Target, a bacterial YlxR domain-containing protein: MKRDRRPRRSCLGCNAADGQSALLRIVIEHSGELKVDRLGTGRGGYLHQMESCWESFLRRKSLYRAFRQEVTRPAKEKLVLALRAGY

Starting antibody Fv: VH: EVQLVQSGAEVKKPGASVKVSCKASGFNLIYNQIHWVRQRPGQGLEWIGWINAYNGETMFDPKFQGKARITVDASISTAYLELSRLRSDDTAVYYCSRQGGVYWGQGTLVTVSS VL: AVVMTQTPLSLPVTLGQPASISCKSSQSFLSEYYSLALNWFQQRPGQSPKRLIYLLSNRVSGVPDRFSGSGSGTDFTLKISRVEAEDLGVYYCWQILKTPSTFGQGTKLEIK

A model of the two together, with the target as the first chain:
């Protein structure tokens, strides 16, 4: 099998590095809203599809390094609810 | 096509155990939670718990803690619900569901009678 | 645990008329964003549940636009603008904000 050749990324929840196939790419829109974005543009972060990582993500004090702006608690909560609802 | 296919109906005596399977196809199990939901005759839906297939993490409603065990065999894309020390009021249809209730199995009737 | 209370438990309807189903939570979903935690399901006789509405007000693909969801705080509503025969069955709300995740008791929609 071919190895995933994309760079490994750290999860915004657990801080563990993983292959990008195991992670969701998260971007922040102009409005401050967070979205899952597999092919989009702009600054982003990565998050495992696991409840424990979502809970840790909600508790993060700052996501400035990932998104170059402050991310509100409601924006994080809205993202986690969307993940729990599935798609 | 996404499917969750459950094992067939079971008839058990009080005190026995049962293990219900839920085989996933059409999606990658390791990126999803599988939830288990109970529906007793003439009653509504009751959430039992979930498992994350990636790492085996589980969560349960407290009333099922110690009663229910949820496991996964990722190699065959299958989740399991095991219920122990069965009682007559455990008679129900048991459903598996992908997180958020996006897709549901067909249900497995477990009948507990003496 | 968050208790979800549905009213009515039985809702007799005349085909072609509107229907409204209430779901109330025992704990406030303190902001409009937390209110997004509510989903609605339909269960026809002899079938598995089917998701109709997710994240408060989003219809699942293929669900007719006569179904709508709304609410905030502790009060949530599923509306059917004109009931059709295929809409008969039991409807459940489900909250995904707090663990344990909880369903309402169900509302049976049936012909008057």
């Amino acid at each position: 099998m071919k190895r995933d050749r994309r760079p490994r990324r750290s999860c915004l929840g657990c801080n563990a590095a993983d292959g990008q196939s195991a992670l969701l790419r998260i971007v922040i829109e102009h409005s401050g809203e967070l979205k899952v974005d597999r092919l989009g543009t702009g600054r982003g972060g990565y998050l495992h599809q696991m409840e424990s990582c979502w809970e840790s993500f909600l508790r993060r004090k700052s996501l400035y390094r990932a998104f170059r702006q402050e991310v509100t608690r409601p924006a994080k909560e809205k993202l986690v609810l969307a993940l729990r609802a599935g798609y | 096509e996404v499917q969750l296919v459950q094992s067939g109906a079971e008839v058990k005596k009080p005190g026995a155990s049962v293990k219900v399977s839920c085989k996933a196809s059409g999606f990658n199990l390791i990126y999803n939670q599988i939830h288990w939901v109970r529906q007793r005759p003439g009653q509504g839906l009751e959430w039992i718990g979930w498992i994350n297939a990636y790492n085996g993490e589980t969560m349960f409603d407290p009333k099922f803690q110690g009663k229910a065990r949820i496991t996964v065999d990722a190699s065959i894309s299958t989740a399991y619900l095991e219920l122990s020390r069965l009682r007559s009021d455990d008679t129900a249809v048991y459903y598996c569901s992908r997180q958020g209730g996006v897709y549901w199995g067909q249900g497995t009737l477990v009948t507990v009678s003496s | 645990a968050v208790v979800m209370t549905q009213t009515p438990l039985s809702l007799p309807v005349t085909l072609g008329q509107p229907a409204s189903i209430s779901c109330k939570s025992s704990q406030s979903f303190l902001s409009e964003y937390y209110s997004l935690a509510l989903n609605w399901f339909q269960q026809r006789p002899g079938q598995s549940p089917k998701r109709l509405i997710y994240l408060l007000s989003n219809r699942v693909s293929g669900v007719p636009d006569r179904f709508s969801g709304s609410g905030s705080g502790t009060d949530f509503t599923l509306k059917i603008s004109r009931v059709e025969a295929e809409d008969l069955g039991v409807y459940y709300c489900w909250q995904i904000l707090k663990t344990p995740s909880t369903f309402g008791q169900g509302t049976k929609l049936e012909i008057k």

The site was mostly helical. VH met target D18, S21, A22 and the Q49–S52 stretch, VL lay along the helix running from P74 to A85, and CDR-H3 reached that helix's end. Numbering is sequential along each chain, not Kabat or IMGT. All structures and binding effects here were predicted, and none should be taken as an experimental result.

The first mutant combined VH N52→H, VL Y34→W and VL L55→Y, and was expected to reduce affinity relative to the starting design, the initial reference. H52 kept its hydrogen bond to the target Q49 backbone, but W34 lost steady contact with E77. Y55 held on to target A82 and reached Y87 while giving up L81 and A85. Either larger VL ring may have fitted the helix poorly.

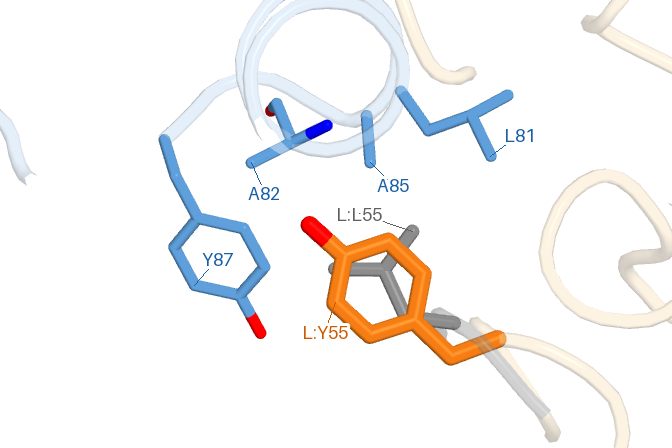
VL L55→Y near target L81, A82, A85 and Y87, with the old side chain gray, the new one orange and the target blue. These views use one predicted model apiece and draw its polar contacts as dashes; the text counts only contacts that most of the models share.

VH E57→Q with VH V102→Y was strongly disfavored by the calculation. E57 had hydrogen-bonded to target S52, and V102 had rested against G86. Lost charge or added bulk could have been responsible, but the mutant could not be placed reliably enough to tell.

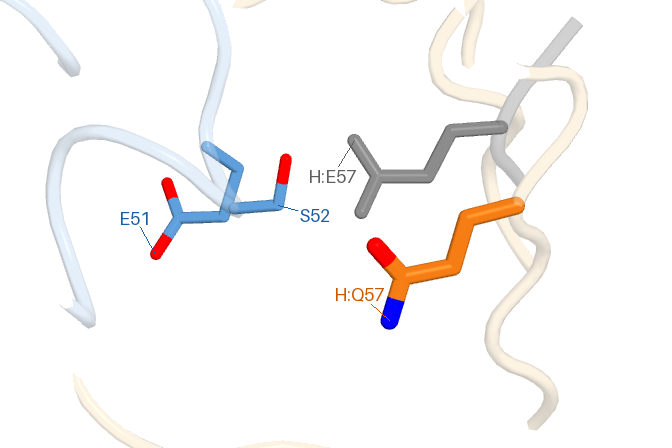
VH E57→Q beside target E51 and S52.

Pairing VH Y54→M with VH E57→K was predicted to destabilize the complex severely, and left the binding mode uncertain. Methionine could not reproduce the tyrosine's hydrogen bond to target D18, and lysine reversed the charge facing S52.

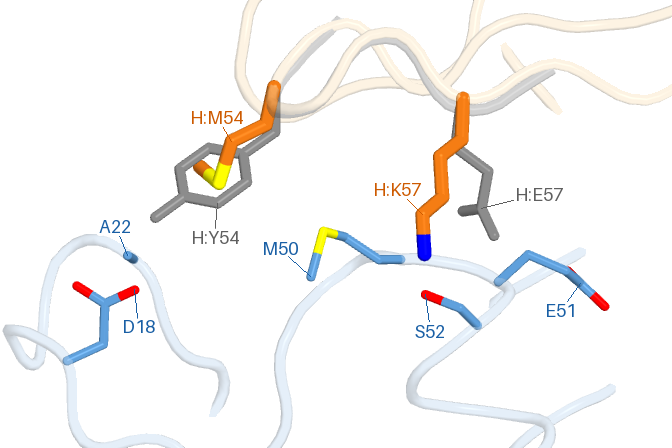
VH Y54→M and E57→K overlaid on the earlier pose, with target D18, A22 and M50–S52.

VL Y34→L alone was expected to enhance affinity, and became the reference. Leucine gave up a hydrogen bond to target E77 but still lay against that residue, while VH Y54 picked up target A22. A compact hydrophobe apparently suited this spot, perhaps because an exposed hydrogen bond gains little over bonding to water.

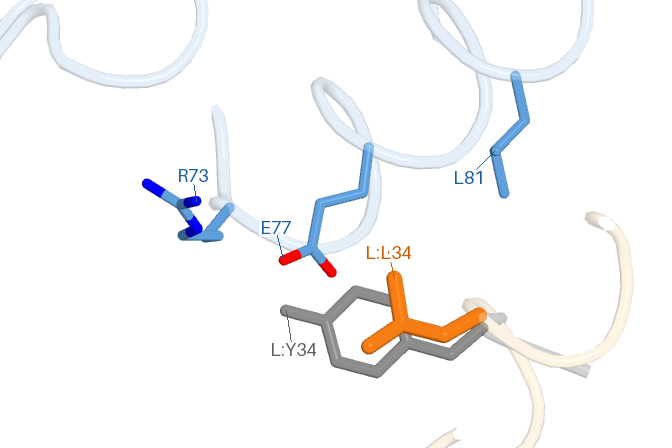
VL Y34→L with target R73, E77 and L81.

The calculation disfavored the combination of VH Y54→W, VH G100→Y and VL Y54→I. W54 kept target A22 but lost the D18 hydrogen bond. Y100 retained the backbone bond to target R84 and leaned on that residue, but lost the bond to A85. VL position 54 made no lasting contact either way, so the VH changes were the likelier cause.

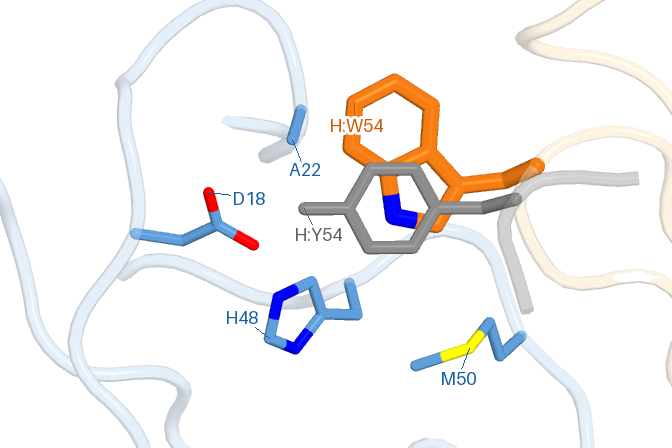
VH Y54→W among target D18, A22, H48 and M50.

VL L55→F, on its own, was expected to hurt badly. Leucine had nestled against target L81, A82 and A85, and with phenylalanine no dependable pose emerged. Taken with the earlier tyrosine, this suggested that the patch suited a branched aliphatic side chain better than a flat ring.

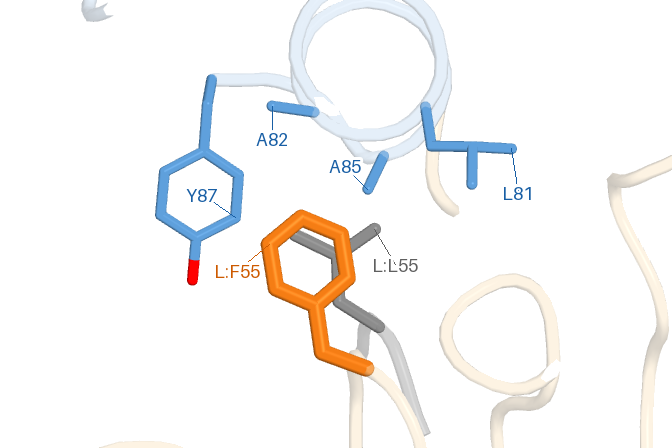
VL L55→F facing target L81, A82, A85 and Y87.

VH Y31→T left predicted affinity essentially unchanged and was not kept. In the reference, Y31 touched target S21 and A22 and hydrogen-bonded to S21 and Q49. Threonine kept only the A22 contact, but VH N28 gained a bond to the S21 backbone, possibly compensating.

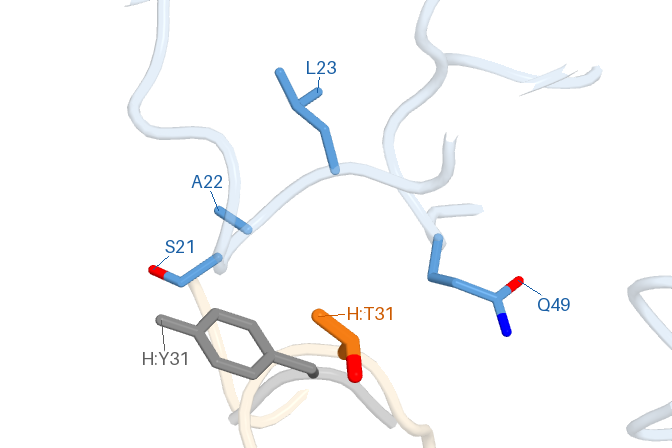
VH Y31→T near target S21, A22, L23 and Q49.

With VH G100→D, the complex was predicted to be much less stable, and its geometry was unresolved. Glycine had made backbone-to-backbone hydrogen bonds with target R84 and A85. Since tyrosine had at least preserved a pose, size alone seemed an incomplete explanation. A carboxylate may have been repelled by the carbonyls at the helix end.

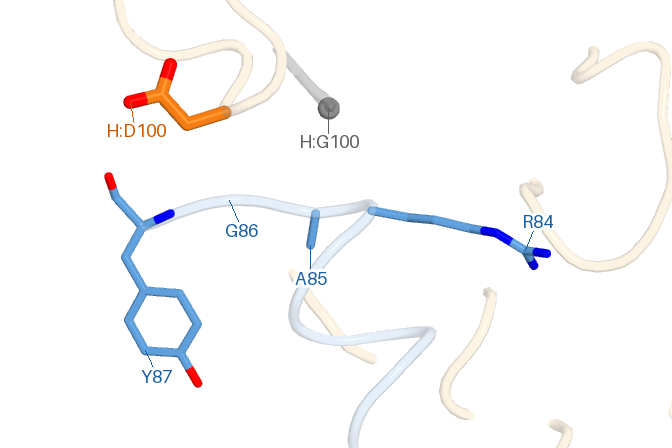
VH G100→D superimposed on the earlier pose, beside target R84–Y87.

VL Y33→K was expected to reduce affinity sharply. The ring had covered target P74 and K78. Lysine would remove that broad surface and put a positive charge near K78, though without a trustworthy pose this remained an inference.

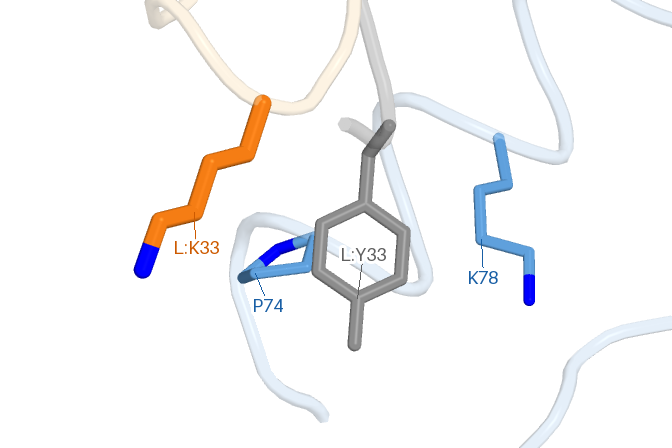
VL Y33→K laid onto the earlier pose, with target P74 and K78.

VH Y54→I plus VL L97→E was heavily disfavored by the calculation, which found no convincing arrangement. Isoleucine could not hydrogen-bond to target D18. L97 had bonded to target R84 through its backbone, so glutamate was not needed for that link, and any attraction to the arginine did not rescue the pair.

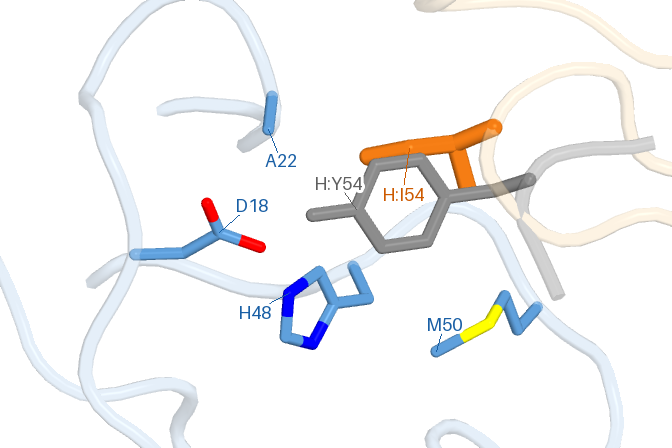
VH Y54→I with target D18, A22, H48 and M50.

Together, VH Y31→N, VH Y54→R and VL I96→L were predicted to destabilize the complex greatly. The original residues had engaged target S21, A22 and Q49 (Y31), D18 and A22 (Y54), and R84 and A85 (I96). With three contact points altered and the pose in doubt, none could be singled out.

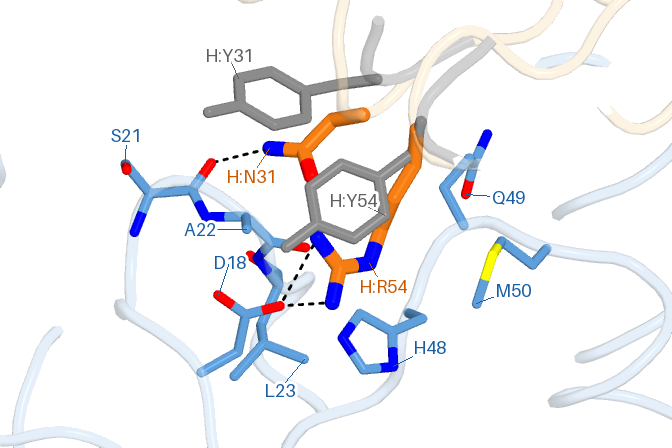
VH Y54→R and Y31→N near target D18, S21–L23 and H48–M50.

VL Y54→K was expected neither to help nor to hurt, so the reference stood. This framework tyrosine had no persistent target contact, and lysine only grazed G86, as might be expected at a tolerant rim position.

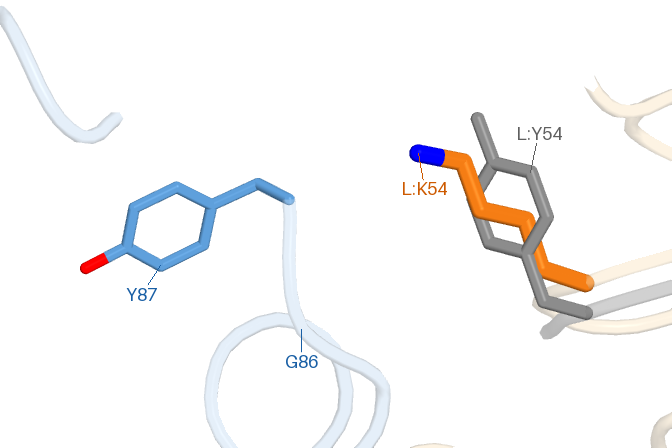
VL Y54→K beside target G86 and Y87.

The mutant carrying VH Y31→N, VH N52→D and VL E32→D was favored by the calculation and became the reference. N31 replaced the tyrosine's several contacts with a hydrogen bond to the target S21 backbone. D52 stayed against target M50 and added a bond to the E51 backbone, plausibly because a short carboxylate accepts well from a backbone NH. VL position 32 remained out of contact, and the individual contributions were not separated.

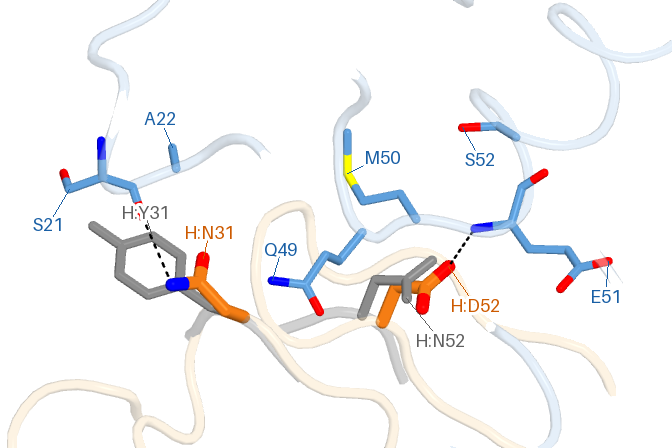
VH Y31→N and N52→D with target S21, A22 and Q49–S52.

VH Y54→V, VH V102→I and VL A37→V were jointly expected to hurt a great deal, and gave no reliable model. Y54 had bonded to target D18 and spanned A22 and M50, a long reach for valine. The other mutations added bulk where V102 brushed target A85 and G86 and where A37 met L81, so crowding was also possible.

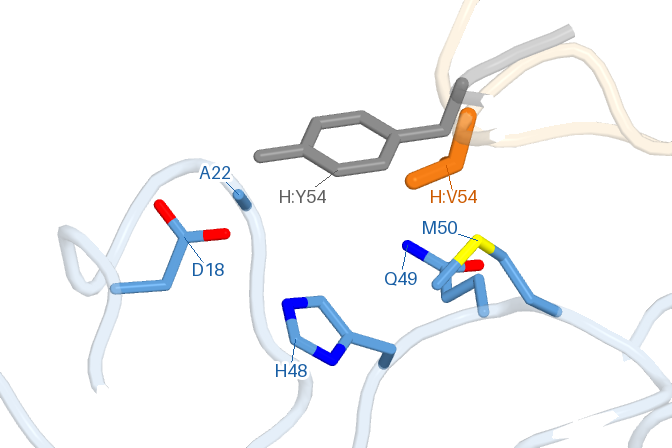
VH Y54→V placed on the earlier pose, among target D18, A22 and H48–M50.

VL S31→K with VL L38→I was predicted to stabilize the complex, and this pair was carried forward. Neither position touched the target steadily before or after. Elsewhere, VH R98 gained a hydrogen bond to the target G86 backbone, and VL L97 met L81. A shift in CDR-L1 might have reseated the Fv, but direct contacts did not explain the gain.

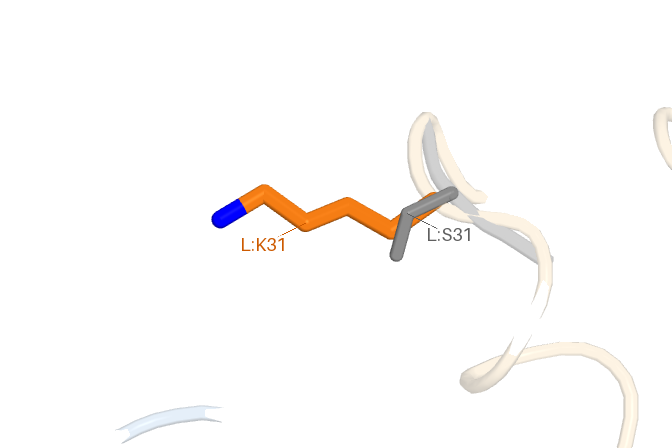
VL S31→K, with no target residue close enough to draw.

VH Y54→R alone was about neutral in the calculation and was not adopted. Arginine kept target M50 but lost A22 and the D18 hydrogen bond, and VH R98 lost its bond to G86. The D18 bond thus appeared dispensable here. Because VH N31 and R54 were now tolerated together, suspicion for the earlier triple fell on VL I96→L, although the background differed.

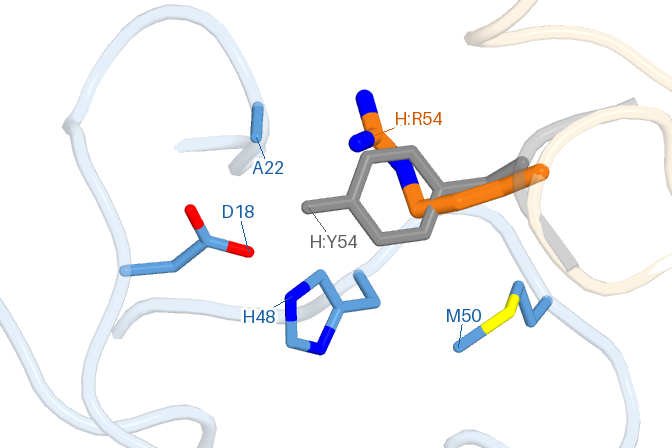
VH Y54→R with target D18, A22, H48 and M50.

The best design carried VH Y31→N and N52→D with VL S31→K, E32→D, Y34→L and L38→I. It had a confidently modelled interface and was expected to enhance affinity greatly over the start.

Final sequence: VH: EVQLVQSGAEVKKPGASVKVSCKASGFNLINNQIHWVRQRPGQGLEWIGWIDAYNGETMFDPKFQGKARITVDASISTAYLELSRLRSDDTAVYYCSRQGGVYWGQGTLVTVSS VL: AVVMTQTPLSLPVTLGQPASISCKSSQSFLKDYLSLAINWFQQRPGQSPKRLIYLLSNRVSGVPDRFSGSGSGTDFTLKISRVEAEDLGVYYCWQILKTPSTFGQGTKLEIK

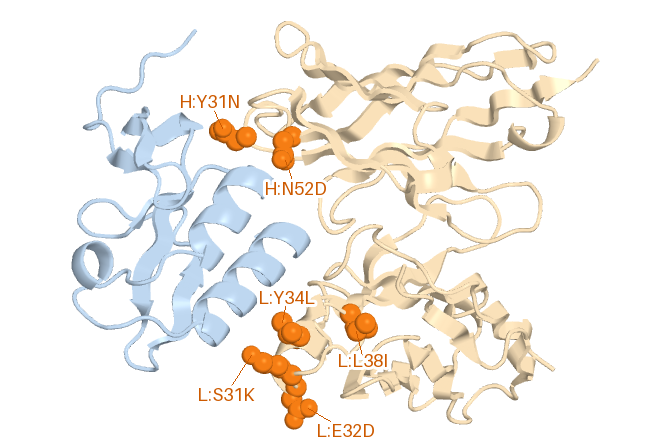
The final complex, with the target pale blue, the Fv pale orange and the mutated side chains as orange spheres.

Overall, the predictions favored a close fit along the target's P74–A85 helix: an aromatic at VL 33 over P74 and K78, leucine at VL 34 against E77, and leucine at VL 55 on L81, A82 and A85. The helix end was held largely by hydrogen bonds involving backbone atoms, from VH G100 and R98 and VL R51, I96 and L97.

On the VH side, the favored design placed short polar residues at 31 and 52 against the target S21 and E51 backbones, with E57 facing S52. VH 54 appeared to need a long side chain reaching target M50, with tyrosine and arginine comparable.

The clearest things to avoid, by these predictions, were phenylalanine at VL 55, lysine at VL 33 and aspartate at VH 100. Replacing VH E57, VH V102 or VL I96, or putting an aliphatic residue at VH 54, also looked risky, but those changes were only tried in combination.